# Shaping a minibinder for L-rhamnose mutarotase

The target is bacterial L-rhamnose mutarotase.

Target sequence: MQRVAQIIRLKPEVIQEYKRIHAAVWPGVLEQIHGSGIRNYSIFLREPENLLFAYFEYHGDDLAADMARMADDPTTQEWWKVTDPMQSPLETIAEGEWWAGAEEVFHTD

Starting binder sequence: GESEEERELRRKRERAYKIFKVNYMRKYRMLRTIIENRGDYSPEEYEREVRKALRKMRPAVRKFARALRTGEYDGRVVSFG

Folding the sequences together gives this model.
């Protein structure tokens, strides 16, 4: 199991719309998330900095396969066409990132 | 025919391509939007925003090129958004 934390900035003009669509995420997107071995997925918004913090746990057996299947899913692609324009990647993202990854520095059960 | 080893490498490359396509297209759309709306920027803002978008695209291309050579995926989780 892998714990994942990610950070991205939310454009201030879309805050209310972002909250609205995440209160009713499309069932097909939720199916892809669950089918990819993703559990305990939360996204937190910190205003006024407008930072989104995501946390989830990956329980799958083949990360590359799960990521590729998700990336190829038409419903997930349509979801990203809605959410991507709402977000601004951090200046310091690593290669291939959209949300910036964050290092786990503490964990307890 | 294709050996099992060759088939596995082909599958790894295909997976790497699918992940790269998402990452690349996200950054390309950002750049394209800036270019299409050039009139909404001062010259200094436009240059700055284009440079920022280009800096984000180059790492995705390098990552893909490495994955094609090696068949190895670097373990980064694609963000769900």
């Amino acid at each position: 199991m892998q714990r994942v934390a990610q950070i991205i900035r939310l454009k201030p003009e879309v805050i209310q719309e972002y909250k609205r669509i995440h209160a009713a995420v499309w069932p097909g997107v939720l199916e892809q998330i669950h089918g990819s071995g993703i559990r305990n997925y939360s996204i937190f918004l910190r205003e006024p900095e407008n930072l989104l913090f995501a946390y989830f746990e990956y329980h799958g057996d083949d990360l590359a396969a799960d990521m590729a299947r998700m990336a190829d899913d038409p419903t997930t692609q349509e979801w990203w066409k809605v959410t991507d324009p709402m977000q601004s990647p951090l200046e310091t993202i690593a290669e291939g990132e959209w949300w910036a990854g964050a290092e786990e520095v503490f964990h307890t059960d | 025919g294709e050996s099992e080893e060759e088939r596995e490498l082909r599958r790894k490359r295909e997976r790497a391509y699918k992940i790269f396509k998402v990452n690349y297209m996200r950054k390309y759309r950002m750049l394209r939007t800036i270019i299409e709306n050039r009139g909404d920027y001062s010259p200094e803002e436009y240059e700055r925003e284009v440079r920022k978008a280009l800096r984000k695209m180059r790492p995705a291309v390098r990552k893909f090129a490495r994955a094609l050579r090696t068949g190895e995926y670097d373990g980064r989780v694609v963000s769900f958004g």

Every structure and binding effect here is computed rather than measured, so treat each as a plausible guess.

## The binder's tail loop

The first trial combines Lys18Ala in the binder's first helix with Phe80Ile in its tail loop. The starting design cannot be placed reliably on the target, so neither original residue has contacts to describe. The predicted effect is negative, and the starting design stays. The variant's placement is also uncertain, leaving the result unexplained.

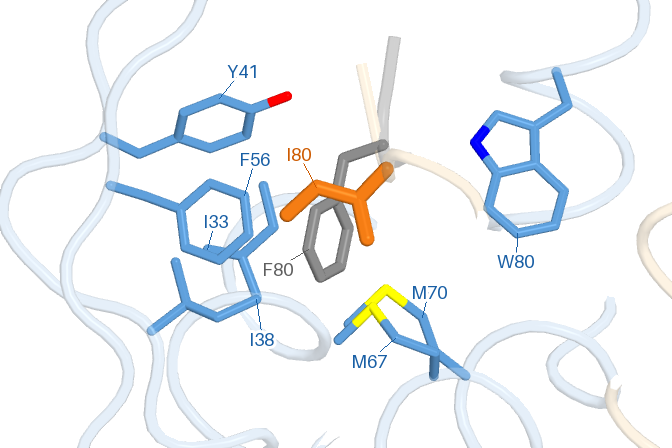
Phe80Ile, with the old side chain in gray, the new one in orange, and target residues including Ile33, Tyr41 and Trp80 in blue. Here and below, any dashes link polar atoms that lie close in one sampled model; some don't hold up in repeat predictions, and the text doesn't count them.

Arg76Phe replaces a flexible, charged tail residue, also without reliable contacts, with an aromatic ring. The predicted effect is strongly positive, making this the best design so far. The binder now has a defined position, with Phe76 nestled among the target's Gln2, Val4, Phe56, Tyr58, Leu63 and Met67. This mostly hydrophobic patch probably welcomes a ring, whereas burying arginine would mean stripping water from a charge.

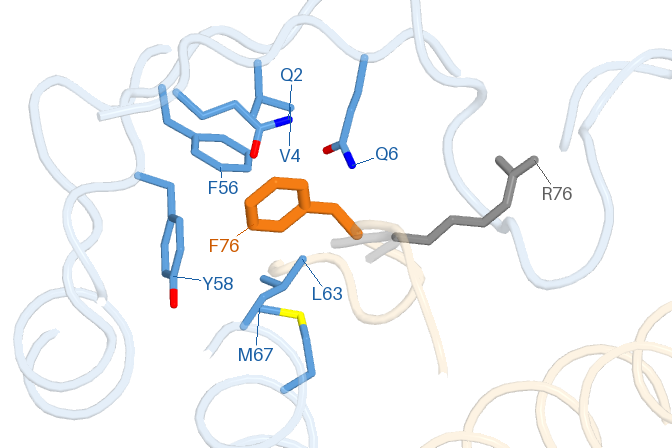
Arg76Phe with target residues including Val4, Phe56, Tyr58 and Leu63.

## The helices and the tail's tip

Next come Asn23Asp in the first helix and Arg62Trp in the second. The asparagine touches target Gly96, and the arginine forms a salt bridge with target Glu95. The pair has a negative predicted effect and is dropped. Binder Asp23 keeps its contact, but Trp62 finds no lasting partner, and the binder's Lys56 and Arg66 lose salt bridges too. Weaker charge pairing is a plausible cause, though neither mutation is tested alone.

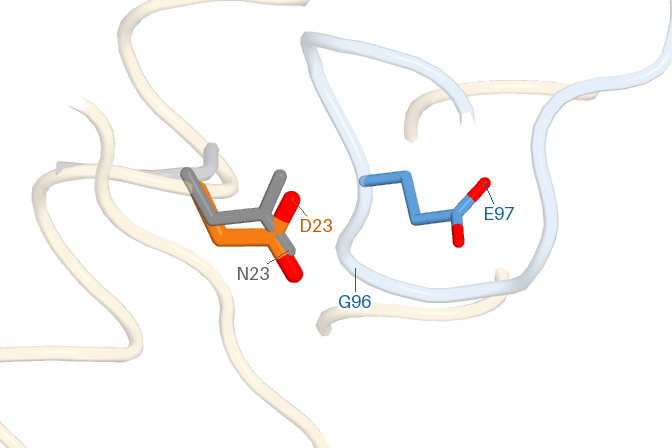
Asn23Asp beside target Gly96 and Glu97.

Arg15Asp reverses a first-helix charge that pairs with target Asp62 and lies against Ala65 and Ala68. With it, Pro59Asn changes a second-helix residue touching target Glu95. The predicted effect is positive, and both carry forward. Binder Asp15 retains only target Ala68, Asn59 still meets target Glu95, and binder Lys56 loses its contacts. These changes do not explain the gain. Removing a proline may steady the helix, but the credit belongs to the pair.

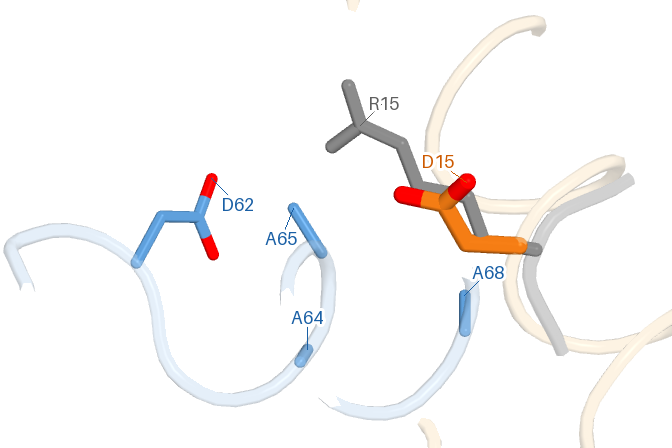
Arg15Asp with target Asp62, Ala64, Ala65 and Ala68.

Phe80His alters a tail residue that rests against the target's Val29, Ile33 and Tyr41 and makes a backbone hydrogen bond to its Trp79. The prediction is strongly negative, so phenylalanine stays. With histidine, the binder no longer has a reliable placement. The smaller, more polar ring is probably a poor substitute in this oily pocket.

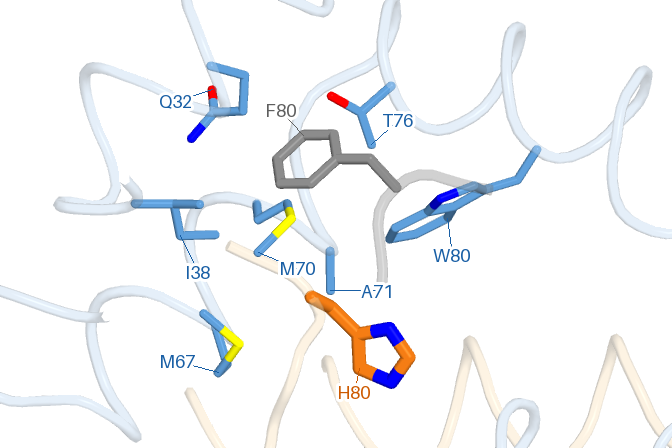
Phe80His laid onto the earlier design's pose, with target residues including Ile38, Met70 and Trp80.

In the first helix, Val22Thr changes a residue touching target Ala71 and Trp80, while Met30Ala shortens one touching target Trp98. The predicted effect is neutral, and neither is kept. Both replacements hold those contacts, and binder Thr22 adds a hydrogen bond to the backbone of target Ala71. The preserved contacts may be why the pair is tolerated.

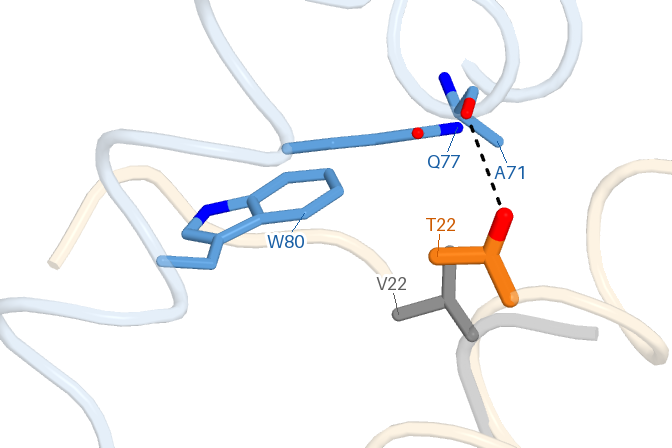
Val22Thr near target Ala71, Gln77 and Trp80.

Lys56Met changes a second-helix residue that now has no steady partner. Alongside it, Ser79Phe replaces a tail serine that touches and hydrogen bonds to target Trp99 and makes a backbone hydrogen bond to target Trp80. The prediction is positive, and both join the best design so far. Binder Met56 settles against the target's Pro89, Ile93 and Trp98. Binder Phe79 keeps the backbone bond and trades target Trp99 for Gln6 and Phe56. Added hydrophobic burial likely helps, although the two contributions cannot be separated.

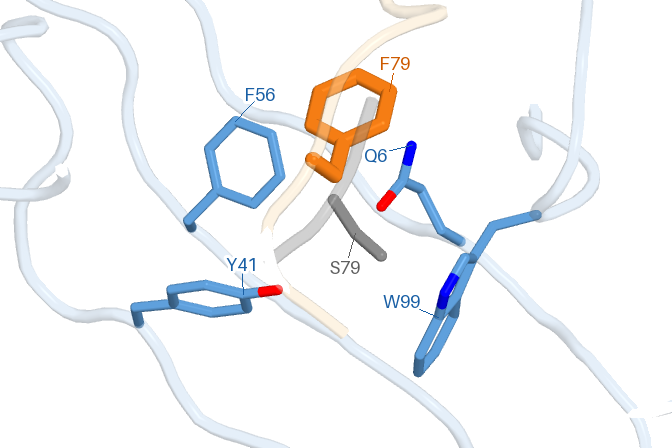
Ser79Phe with target Gln6, Tyr41, Phe56 and Trp99.

The next trial pairs Arg66His in the second helix with Phe80Lys. The arginine forms a salt bridge with target Glu95, and the phenylalanine now sits among target Val29, Gln32, Ile33, Ile38, Tyr41, Met70 and Thr76. The predicted effect is negative, and both are discarded. Binder His66 has no lasting contact, while Lys80 turns toward the target's Asp84, Gln87, Trp98 and Trp99. Its new salt bridge and hydrogen bond apparently cannot offset the vacated pocket and the lost arginine pairing.

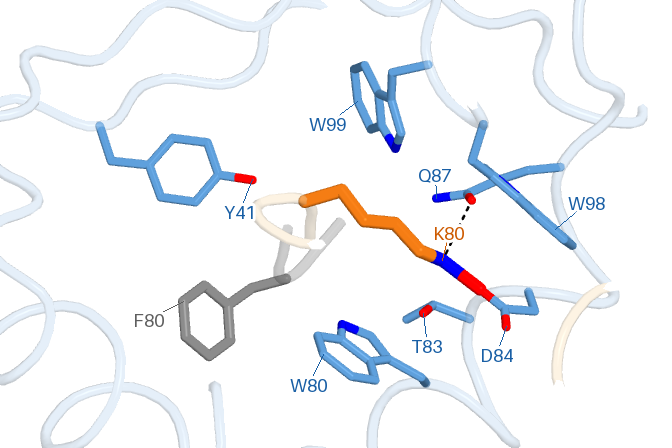
Phe80Lys with target residues including Asp84, Gln87, Trp98 and Trp99.

Asp15Asn removes the charge from a first-helix residue lying against target Ala65 and Ala68. The prediction is essentially unchanged, so aspartate remains. Asparagine touches the same alanines, suggesting that a negative charge is not needed here.

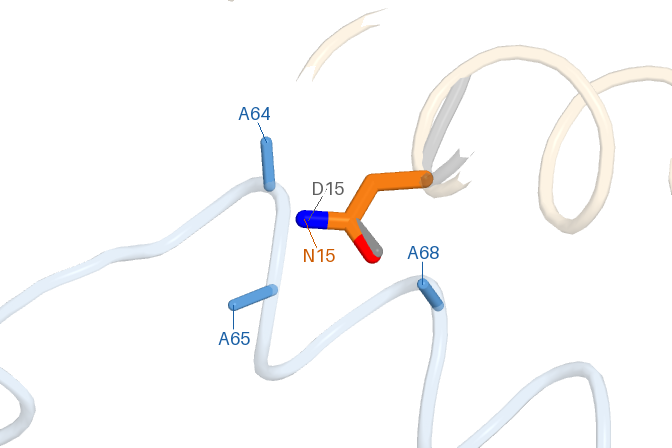
Asp15Asn beside target Ala64, Ala65 and Ala68.

## Around the target's sheet and Trp98 loop

Phe76Tyr adds a hydroxyl to the tail ring that contacts the target's Gln2, Val4, Phe56, Tyr58 and Leu63. The predicted effect is neutral, and phenylalanine is retained. Tyrosine keeps all those partners except Gln2, so the shared aromatic ring probably does the work.

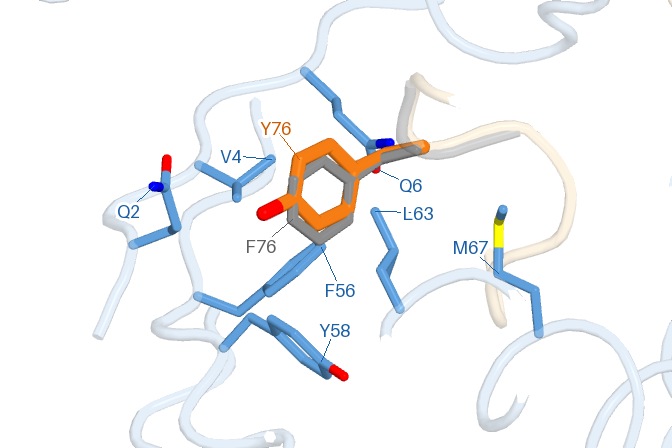
Phe76Tyr with target residues including Gln2, Val4, Phe56 and Tyr58.

Phe76Leu removes that same ring, while Arg62Tyr replaces a second-helix residue that now only grazes target Glu95. Together they have a negative predicted effect and are set aside. Binder Tyr62 remains marginal, and Leu76 reaches only target Val4 and Leu63. Losing contact with the target's aromatic Phe56 and Tyr58 is a plausible cost, though this trial does not isolate it.

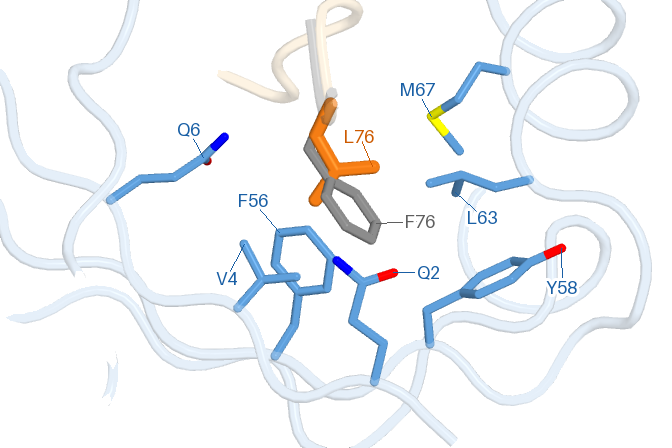
Phe76Leu with target residues including Val4, Phe56, Tyr58 and Leu63.

Lys27Arg changes a first-helix residue that leans on target Trp98 and hydrogen bonds to the backbone of target Gly96. The prediction holds level, and lysine stays. Arginine preserves both interactions and adds a hydrogen bond to the backbone of target Glu97. That bond may gain little because it replaces bonds to water.

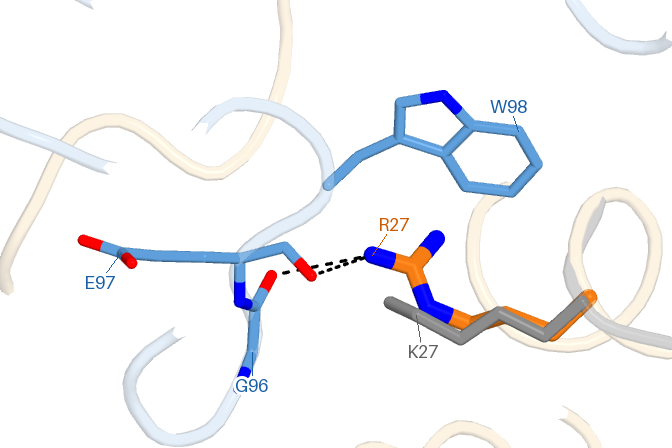
Lys27Arg beside target Gly96, Glu97 and Trp98.

Phe79Leu trims the tail residue that touches target Gln6 and Phe56 and bonds through its backbone to target Trp80. The predicted effect is neutral, leaving the best design so far unchanged. Leucine makes all the same contacts, which suggests that hydrophobic bulk is enough here without an aromatic ring.

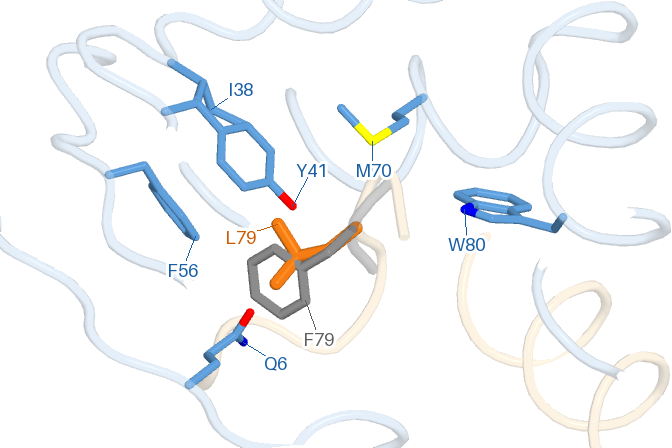
Phe79Leu with target residues including Gln6, Phe56 and Trp80.

Val77Thr puts a hydroxyl on a tail residue touching target Met67, Gly96 and Glu97. There is no clear predicted change, and valine is kept. Threonine holds only the Gly96 contact, while binder Arg62 regains its salt bridge with target Glu95. Its similar size and branching may make threonine an acceptable stand-in.

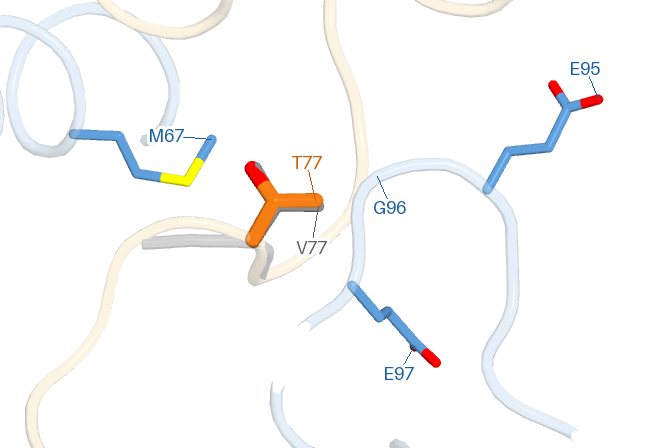
Val77Thr with target Met67, Glu95, Gly96 and Glu97.

Val77Trp enlarges that same valine, and Lys52Tyr replaces a second-helix lysine that touches target Glu91 and hydrogen bonds to the backbone of target Pro89. The prediction is negative, so neither carries forward. Binder Trp77 touches only target Met67, and Tyr52 rests on target Pro89 without the hydrogen bond. The binder's Lys27, Met56 and Tyr73 also lose contacts, suggesting that one or both bulky rings shift the fit.

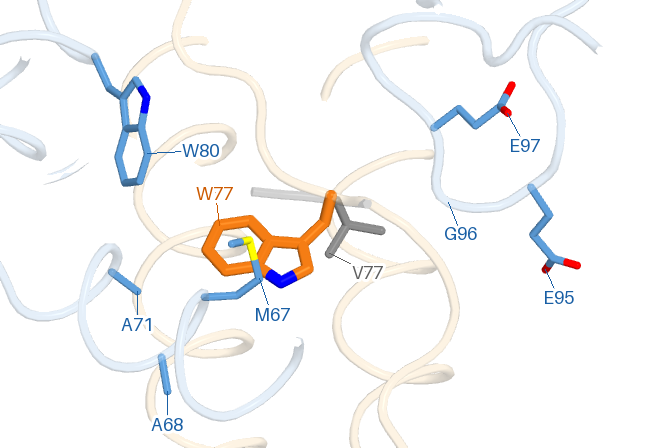
Val77Trp with target residues including Met67, Trp80, Gly96 and Glu97.

Lys27Glu reverses the charge of the binder lysine that meets target Trp98 and the Gly96 backbone. The predicted effect is neutral, and the mutation is not adopted. Glutamate loses the hydrogen bond and merely brushes target Glu97 and Trp98. Since arginine also makes little difference, this position probably contributes little.

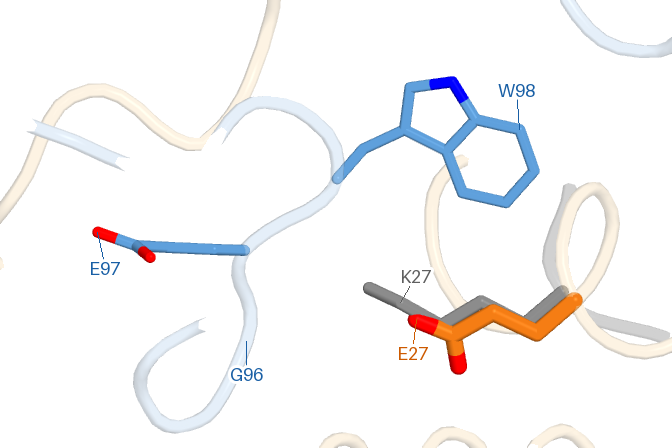
Lys27Glu beside target Gly96, Glu97 and Trp98.

## The helix flanks and the neighboring tail

Arg55Tyr replaces a second-helix arginine that forms a salt bridge with target Glu91. The effect is predicted to be negative, so arginine stays. Tyrosine makes no consistent contact with the target. Because this mutation comes alone, it offers more direct evidence that charge pairing with this acidic loop helps.

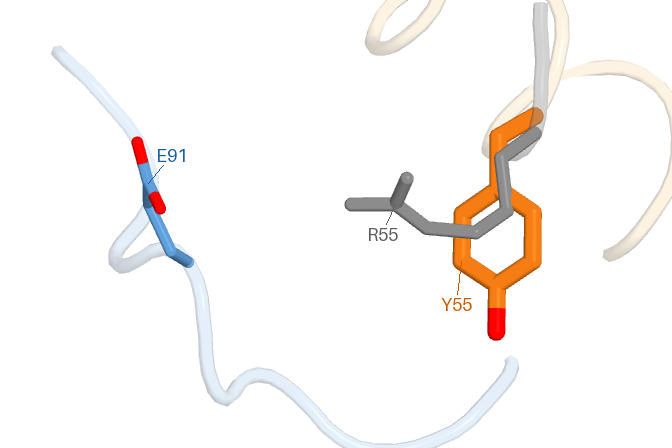
Arg55Tyr with target Glu91.

Ile19Val shortens a first-helix residue touching target Ala64, Met67 and Ala68, while Phe79Tyr adds a hydroxyl to the ring against target Gln6 and Phe56. The predicted effect is negative, and the pair is dropped. Binder Val19 loses target Ala64. Binder Tyr79 keeps its backbone bond but moves over to target Trp98 and Trp99. The hydroxyl may be hard to bury at the old site, though the shorter helix residue could also be responsible.

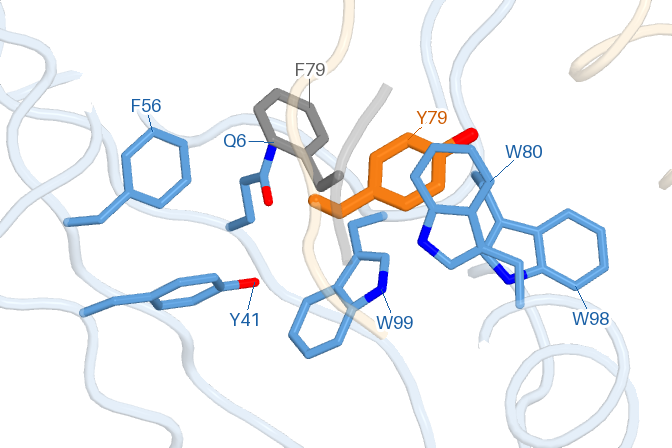
Phe79Tyr with target residues including Gln6, Phe56, Trp98 and Trp99.

## The whole interface

The best design overall carries Arg15Asp, Lys56Met, Pro59Asn, Arg76Phe and Ser79Phe. Their combined predicted effect is strongly positive relative to the start, and the interface is modelled with confidence.

Final binder sequence: GESEEERELRRKREDAYKIFKVNYMRKYRMLRTIIENRGDYSPEEYEREVRKALRMMRNAVRKFARALRTGEYDGFVVFFG

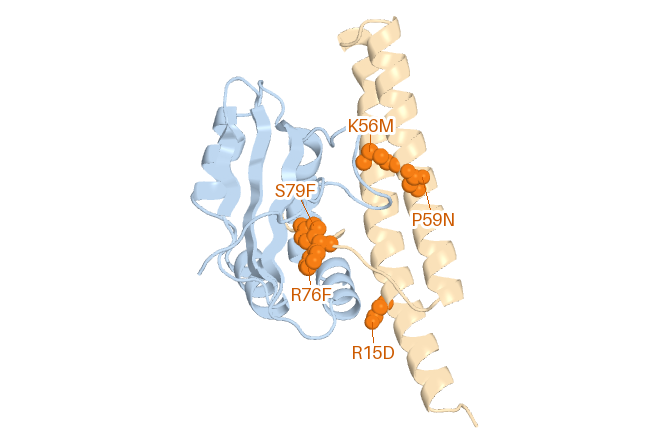
The final complex, with the target in pale blue, the binder in pale orange and side chains that differ from the start as orange spheres.

Above all, the predictions favor two hydrophobic anchors in the binder's tail. Position 76 suits phenylalanine or tyrosine against the target's Val4, Phe56, Tyr58 and Leu63. Position 80 favors phenylalanine in the pocket around target Val29, Ile33 and Tyr41. Between them, phenylalanine or leucine serves at binder position 79, and compact valine or threonine at 77.

Along the binder's helices, the predictions favor arginine at 55, opposite target Glu91. The best design also pairs its Arg66 with target Glu95 and sets its Met56 against target Pro89, Ile93 and Trp98, though support for these, as for Asn59, comes from paired mutations. Binder position 27 accepts either charge, and 15 accepts aspartate or asparagine.

The clearest things to avoid in the binder are arginine at 76, histidine at 80 and losing the salt bridge at 55. Paired trials also cast doubt on leucine at 76, tryptophan at 77, tyrosine at 79, and isoleucine or lysine at 80. In these predictions, keeping the hydrophobic sites filled matters more than adding hydrogen bonds around them.